Nanobody design against a Biomphalaria poly [ADP-ribose] polymerase

Target sequence: MDLYNPQGHQNEQNLFHGTSPQPIPQINETGFNRSYCGVNGTVYGKGVYFAVNASYSEKYAVPDEQGNKYMYRVKALTGEFIETNQETKYLPKKTGSNRPYDSGGNSNRGIYVIFHDAQVYPEYLITF

Starting nanobody, numbered sequentially along the chain: EVQLVESGGGLVQAGGSLRLSCVASGITIKNLFMAWYRQPPGNERDWVATIDDDDITYADSVKGRFTVSRDNAKNTLYLQMNSLEPEDTATYYCWDVMLDIWGQGTLVTVSS

Predicted complex (target, then binder):
């Protein structure tokens, strides 16, 4: 919505998630809302982690028995981004608002943390 | 099939040292974004240290006492813990950040 992006902030990005084969059926069925989200990791916040660069995510693509590797390319509604760290459990509220920031992570490393299931759509499963 | 297995925990006197190991199987840990966490009895898991490639950061409470290293030939992440204090008593976990995979943990008890 142009009304909610007055300065041309990126509302949608292509991000990557290299994966082992085991969670793929669940991710295809229900999205990223149920894989490992219950574990209390907080390096950049309690959410699902994605990379801007496919080459970064490639390191995490674990081969199956046939040697095939898998990577998701997702559409992510990143909206207004804020740098986060290990002290950040939840996204802070925007200045002068009751609405939190839309995504967190580390821009220098090209890492996004997404906190809501509806923000990420697994558009492609890439086999390589 | 990806597994992380921590070992090296035990009972140690205050001021002592321990070296924890996290052995990975099913994935090569070279250059991966990994972390050490600890869970004190009855508490939530607390961040201890992070490594991404060779970029290492530490929690203030352990800085100068704990050292993270990675042995790619053994596919093992290490946590060297020196000058241990009773407050360091916890179950220590290693974590693959991007895949969100945890080990089962290794208990460290520091007696006064």
């Amino acid at each position: 919505m142009d009304l909610y992006n007055p300065q041309g902030h990126q509302n949608e990005q292509n991000l990557f998630h290299g994966t082992s084969p085991q969670p793929i059926p669940q991710i295809n069925e229900t999205g990223f809302n149920r894989s490992y989200c219950g574990v209390n990791g907080t390096v950049y916040g309690k959410g699902v982690y994605f990379a801007v660069n496919a080459s970064y995510s490639e390191k995490y693509a674990v081969p199956d028995e046939q040697g095939n590797k898998y990577m998701y390319r997702v559409k992510a509604l990143t909206g207004e981004f804020i740098e986060t760290n290990q002290e950040t459990k939840y996204l802070p509220k925007k200045t002068g608002s009751n609405r939190p920031y839309d995504s967190g992570g580390n821009s220098n490393r090209g890492i996004y943390v997404i906190f809501h299931d509806a923000q990420v759509y697994p558009e492609y499963l890439i086999t390589f | 099939e990806v597994q992380l297995v921590e070992s090296g925990g035990g009972l140690v006197q205050a001021g002592g040292s321990l070296r924890l190991s996290c052995v990975a199987s099913g994935i090569t840990i070279k250059n991966l974004f990994m972390a050490w966490y600890r869970q004190p009895p009855g508490n939530e898991r607390d961040w201890v240290a992070t490594i991404d490639d060779d970029d290492i950061t530490y929690a203030d409470s352990v800085k100068g006492r704990f050292t993270v290293s990675r042995d790619n030939a053994k596919n093992t992440l290490y946590l060297q813990m020196n000058s241990l204090e009773p407050e360091d008593t916890a179950t220590y976990y290693c974590w693959d950040v991007m895949l969100d995979i945890w080990g089962q943990g290794t208990l460290v008890t520091v007696s006064s």

All structures and effects on binding described here are computed predictions, not measurements.

Variant 1. Substituting Leu99 to Asn in the binder's CDR3 makes the modelled interface deteriorate. Leucine lies against target Thr19 and Tyr60, while asparagine reaches only Tyr60. A polar amide is probably a poorer cover for this surface than a branched hydrocarbon. The starting design remains the incumbent.

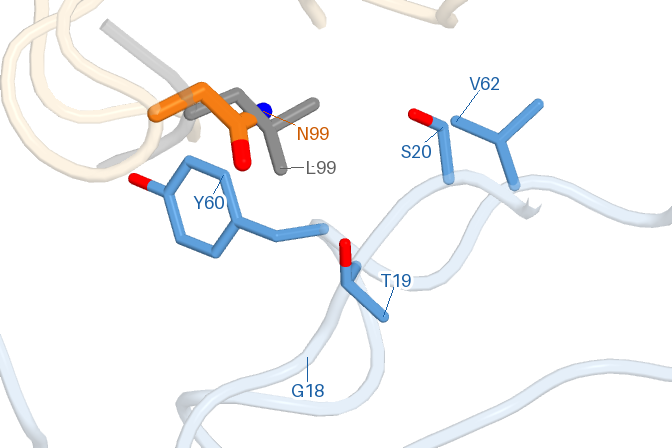
Leu99 to Asn near target Thr19 and Tyr60, with the old side chain in gray, the new one in orange and target residues in blue. Here and below, any dashes link polar atoms that lie close in one sampled model; only those that persist from model to model count as bonds in the text.

Variant 2. With Leu32 to Gln in CDR1, the modelled interface deteriorates. Leucine rests on target Lys59 and Tyr60. Glutamine hydrogen-bonds to Tyr60 and the Lys59 backbone but gives up the packing on Lys59, and binder Asp52 loses its hold on target Tyr56. The new bonds apparently do not repay these losses, so Leu32 stays.

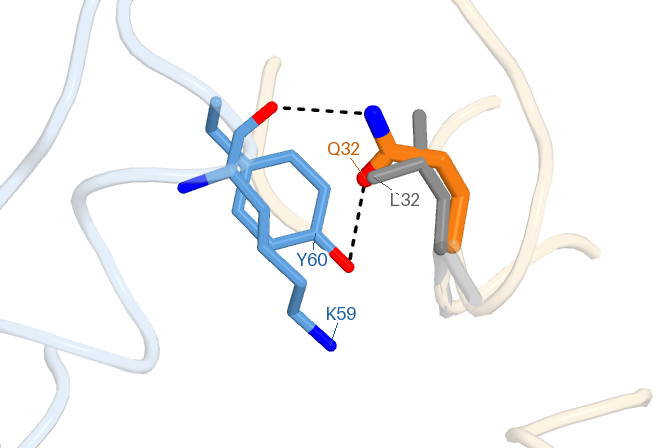
Leu32 to Gln beside target Lys59 and Tyr60.

Variant 3. Asp52 to Glu in CDR2 leaves the modelled interface essentially unchanged. Either acid hydrogen-bonds to target Tyr56, forms a salt bridge with Arg109 and packs against both. The extra methylene finds no new partner in this setting, and the incumbent is retained.

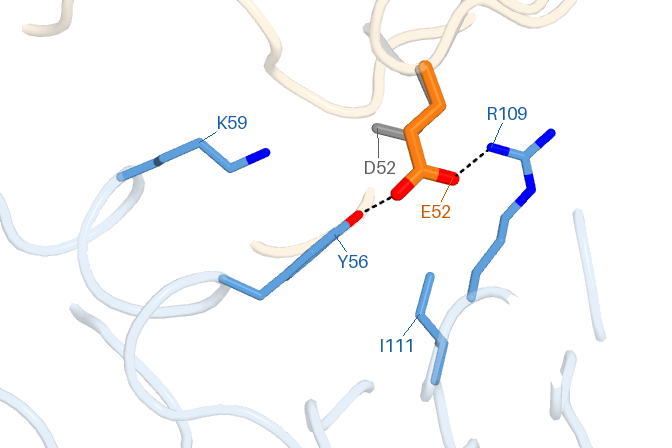
Asp52 to Glu with target Tyr56, Lys59 and Arg109.

Variant 4. Gly26 to Arg and Phe33 to Leu, both in CDR1, together improve the modelled interface. Position 26 only grazes target Val62 before and after. Leu33 keeps the backbone hydrogen bond to target Tyr60 but loses the ring's contacts with Val43, Tyr44 and Ile111. Binder Thr50 and Val97 now meet Val43 and Trp95 meets Thr42, while binder Tyr37 loses hydrogen bonds there and Asp52 stops packing on Tyr56. The smaller side chain may let the surfaces settle differently, but neither substitution can be credited alone. Both enter the incumbent.

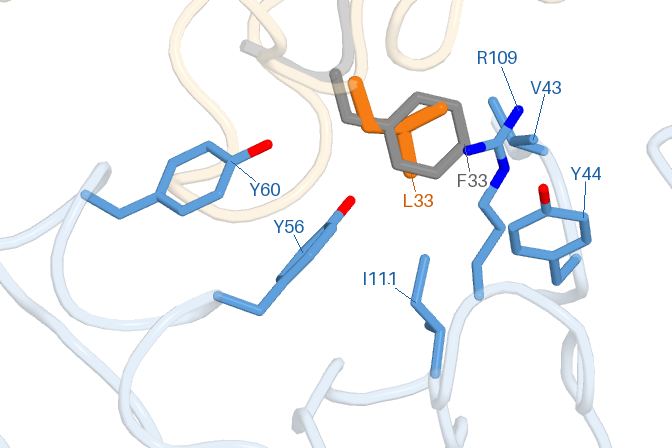
Phe33 to Leu among target Val43, Tyr44, Tyr60 and Ile111.

Variant 5. When Lys30 to Val in CDR1 is combined with Val97 to Asn in CDR3, the modelled interface deteriorates sharply, and the binder can no longer be placed reliably. Lys30 only brushes target Lys59, whereas Val97 sits against target Val43 and Tyr49. An amide on that hydrophobic patch is the likelier cause, though this pair cannot establish it. Both are dropped.

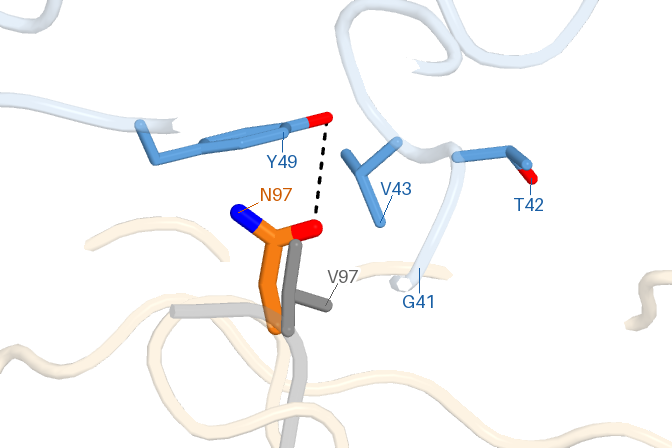
Val97 to Asn near target Val43 and Tyr49.

Variant 6. Val97 to Thr, made alone, causes a severe deterioration of the modelled interface, again with no dependable binding arrangement. Threonine has nearly the shape of valine, with a hydroxyl replacing a methyl. This suggests that target Val43 and Tyr49 need a nonpolar partner, since a hydroxyl buried there would shed water with little in return. Val97 stays.

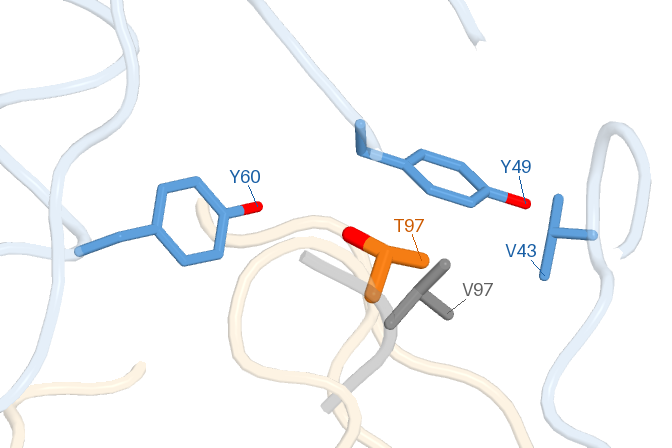
Val97 to Thr with target Val43, Tyr49 and Tyr60.

Variant 7. The modelled interface improves with Trp95 to Asn in CDR3. The indole lies across target Gly41, Thr42 and Val43, while asparagine makes only slight contact with Thr42. Binder Tyr37 now packs on Thr42 and regains its hydrogen bond to the Val43 backbone, and binder Met98 meets Ile111, although Leu99 leaves Thr19. Removing bulk plausibly lets this target loop sit better against the binder. Asn95 joins the incumbent.

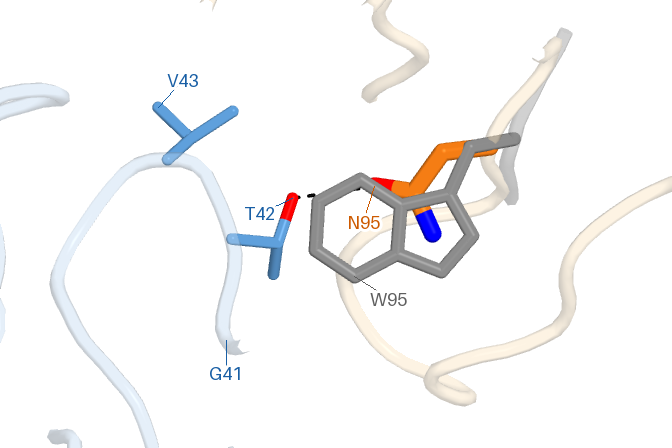
Trp95 to Asn beside target Gly41, Thr42 and Val43.

Variant 8. Asp52 to Asn makes no appreciable difference to the modelled interface. The amide still lies against target Arg109 but cannot form the salt bridge. That ion pair seems to add little here, perhaps because it is exposed to water. The incumbent keeps Asp52.

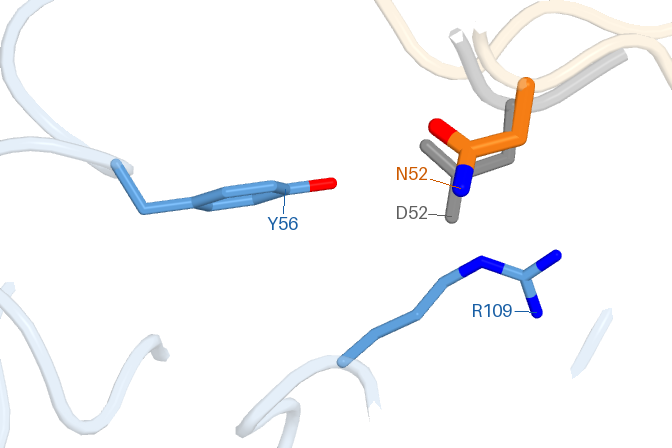
Asp52 to Asn with target Tyr56 and Arg109.

Variant 9. Asn95 to Leu and Asp100 to Leu, both in CDR3, leave the modelled interface about level. Leu95 packs against target Thr42, which asparagine only skimmed. Leu100 trades a hydrogen bond to the target Gly38 backbone for contact with Cys37 and Thr42. Added nonpolar contact may offset the lost bond, or the substitutions may cancel each other. Neither is carried forward.

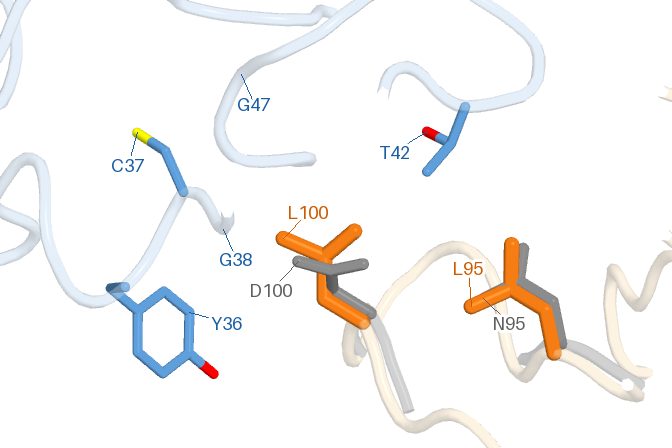
Asn95 to Leu and Asp100 to Leu near target Cys37, Gly38 and Thr42.

Variant 10. Pairing Leu32 to Arg with Val97 to Ile makes the modelled interface deteriorate markedly. Arg32, like the earlier glutamine, hydrogen-bonds to the target Lys59 backbone and stays on Tyr60 but no longer packs on Lys59. It also brings positive charge near that lysine. Ile97 keeps valine's contacts with target Val43 and Tyr49, yet binder Met98 loses Phe50, possibly through crowding. Either substitution could be responsible, and both are discarded.

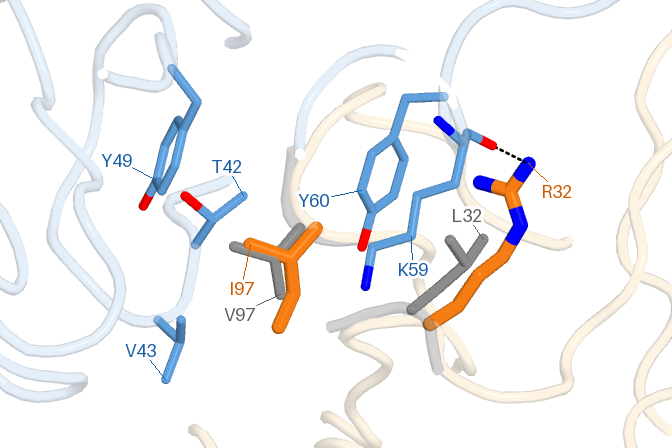
Leu32 to Arg and Val97 to Ile with target Val43, Tyr49, Lys59 and Tyr60.

Variant 11. Asp52 to Glu, tried again on the current incumbent, improves the modelled interface. Aspartate here engages only target Arg109. Glutamate keeps that salt bridge, adds one with Lys59, and both hydrogen-bonds to and packs on Tyr56. Binder Leu33 also gains contact with Arg109. In variant 3 aspartate already reached Tyr56, so the extra length seems useful only after the intervening substitutions have altered the fit. Glu52 is carried forward.

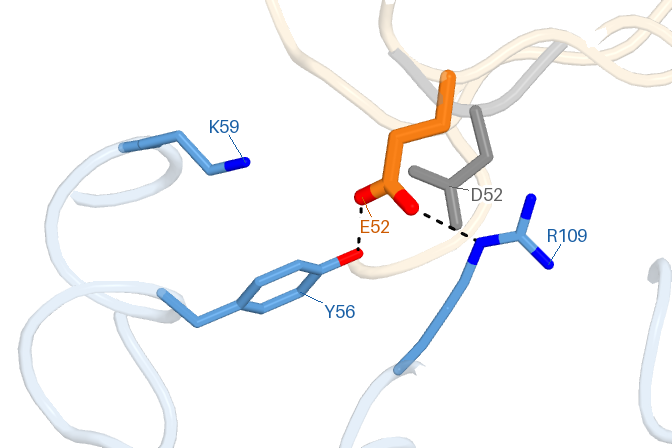
Asp52 to Glu among target Tyr56, Lys59 and Arg109.

Variant 12. Under the reversion Asn95 to Trp, the modelled interface deteriorates greatly. Asparagine's hydrogen bond to target Thr42, present in this incumbent, gives way to indole packing on Gly41 and Val43. Binder Tyr37 shifts its contacts along that loop. Further off, Glu52 loses target Lys59 and Leu33 loses Arg109, although binder Asp53 gains a salt bridge to Arg109. As variant 7 suggested, the large ring seems to disturb the fit beyond its own site. Asn95 stays.

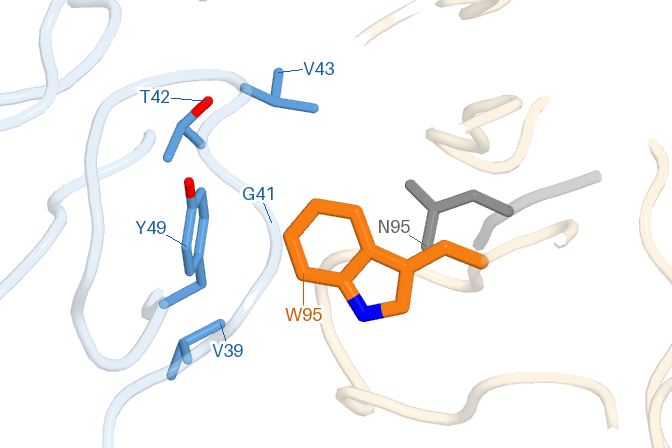
Asn95 to Trp beside target Gly41, Thr42 and Val43.

Variant 13. Leu33 to Asp leads the modelled interface to deteriorate. Aspartate keeps the backbone bond to target Tyr60, hydrogen-bonds to Tyr56 and replaces packing on Arg109 with a salt bridge. Binder Asp53 also pairs with Arg109, but Glu52 abandons Tyr56 and Lys59 for target Tyr44. The new acid appears to compete with Glu52 for partners, so Leu33 is kept.

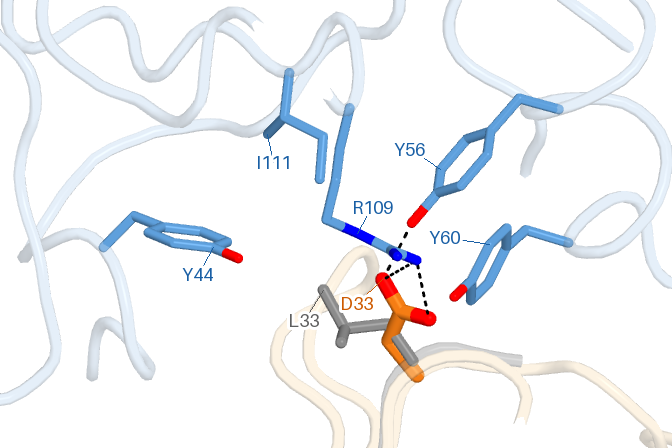
Leu33 to Asp with target Tyr44, Tyr56, Tyr60 and Arg109.

Variant 14. With Asn31 to Asp in CDR1 and Thr57 to Glu in CDR2, the modelled interface improves. Position 31 keeps its backbone hydrogen bond to target Lys59, and position 57 has no persistent target contact in either form. Elsewhere, binder Asp100 gains hydrogen bonds to the target Val39 and Asn40 backbone and packs on Asn40. Extra negative charge may suit Lys59 and Arg109, but the local contacts do not explain the gain or assign it to either substitution. Both enter the incumbent.

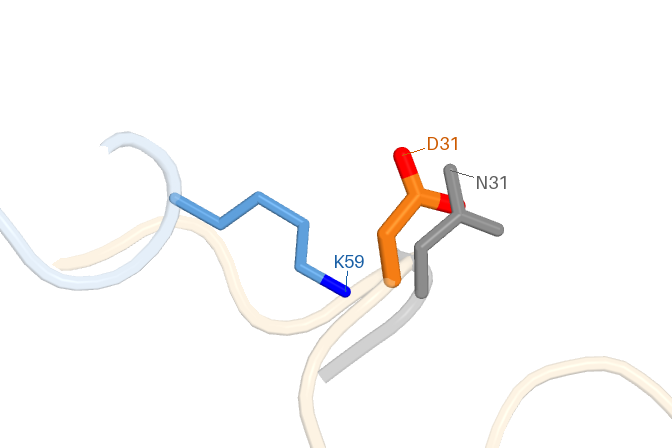
Asn31 to Asp beside target Lys59.

Variant 15. Leu33 to Thr together with Asp100 to Gly produces a steep deterioration of the modelled interface. Thr33 keeps the backbone bond to target Tyr60 and hydrogen-bonds to Tyr56 but leaves Arg109, and binder Glu52 again loses Lys59. Glycine at 100 forfeits the aspartate's contacts with target Val39 and Asn40. Losses at both sites may contribute, in unknown shares, and the incumbent stands.

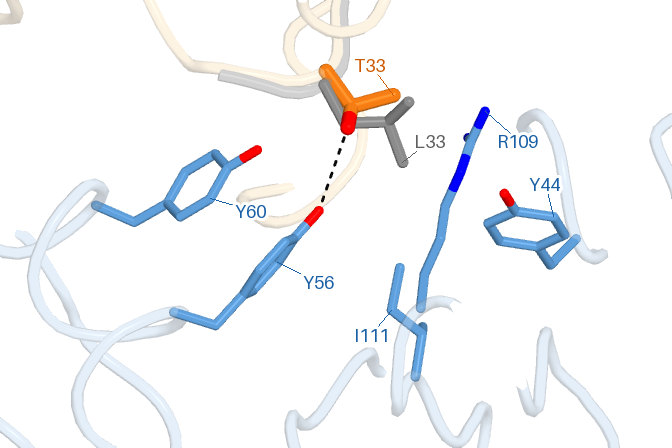
Leu33 to Thr among target Tyr56, Tyr60 and Arg109.

Variant 16. The modelled interface deteriorates heavily with Leu32 to Pro. Proline still touches target Tyr60 but not Lys59, and its ring probably constrains CDR1. Binder Arg26, Asp31 and Tyr37 pick up contacts, but Ile27 leaves target Val62, and Asn95 and Asp100 lose hydrogen bonds to Thr42 and Val39. Every replacement tried at 32 gives up the packing on Lys59, which suggests that it matters. Leu32 stays.

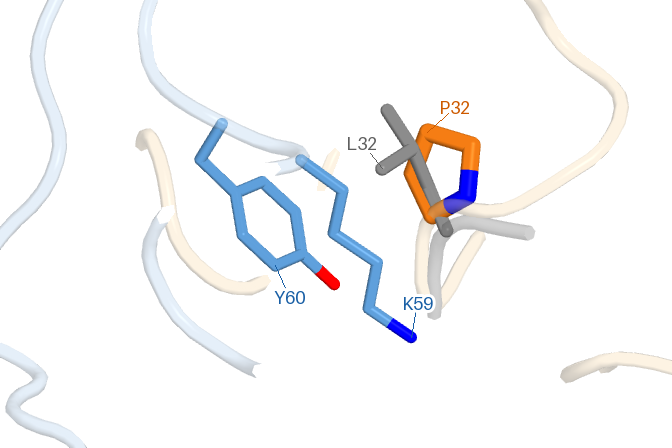
Leu32 to Pro beside target Lys59 and Tyr60.

The best design is variant 14, which carries Gly26 to Arg, Asn31 to Asp, Phe33 to Leu, Asp52 to Glu, Thr57 to Glu and Trp95 to Asn. Its modelled interface is confidently predicted and much improved over the start.

Final sequence: EVQLVESGGGLVQAGGSLRLSCVASRITIKDLLMAWYRQPPGNERDWVATIEDDDIEYADSVKGRFTVSRDNAKNTLYLQMNSLEPEDTATYYCNDVMLDIWGQGTLVTVSS

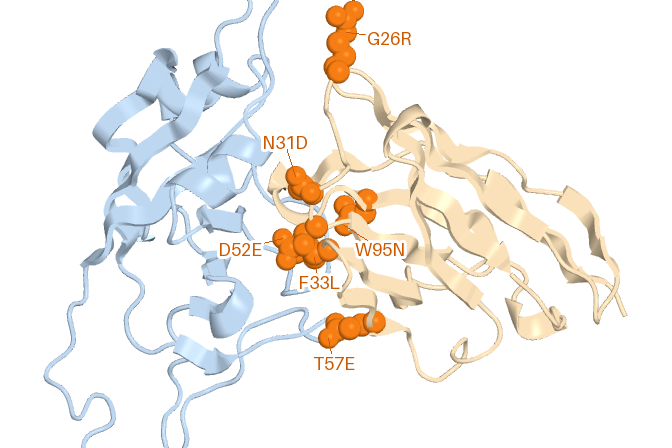
The final complex, with the target in pale blue, the binder in pale orange and side chains that differ from the start as orange spheres.

The predictions favor a nonpolar CDR3 center, with binder Val97 on target Val43 and Tyr49 and Leu99 on Tyr60. Between them, Met98, which was never varied, spans target Tyr49, Phe50, Tyr56, Tyr60 and Ile111. In CDR1 they favor Leu32 against target Lys59 and Tyr60, with the backbone of positions 31 and 33 hydrogen-bonding to that helix and leucine at 33 meeting Arg109. Position 52 is best served, in the final setting, by an acid long enough to reach target Tyr56, Lys59 and Arg109 together.

Along the target loop from Val39 to Val43, the predictions favor a modest side chain such as asparagine at binder position 95, flanked by hydrogen bonds from Tyr37 and Asp100, although the pair of leucines at 95 and 100 is tolerated. They disfavor tryptophan at 95, polar residues at 97 or 99, glutamine or proline at 32, and an acid at 33 that competes with Glu52. A new hydrogen bond or salt bridge is not expected to help when it costs nonpolar packing or displaces a well-placed neighbor.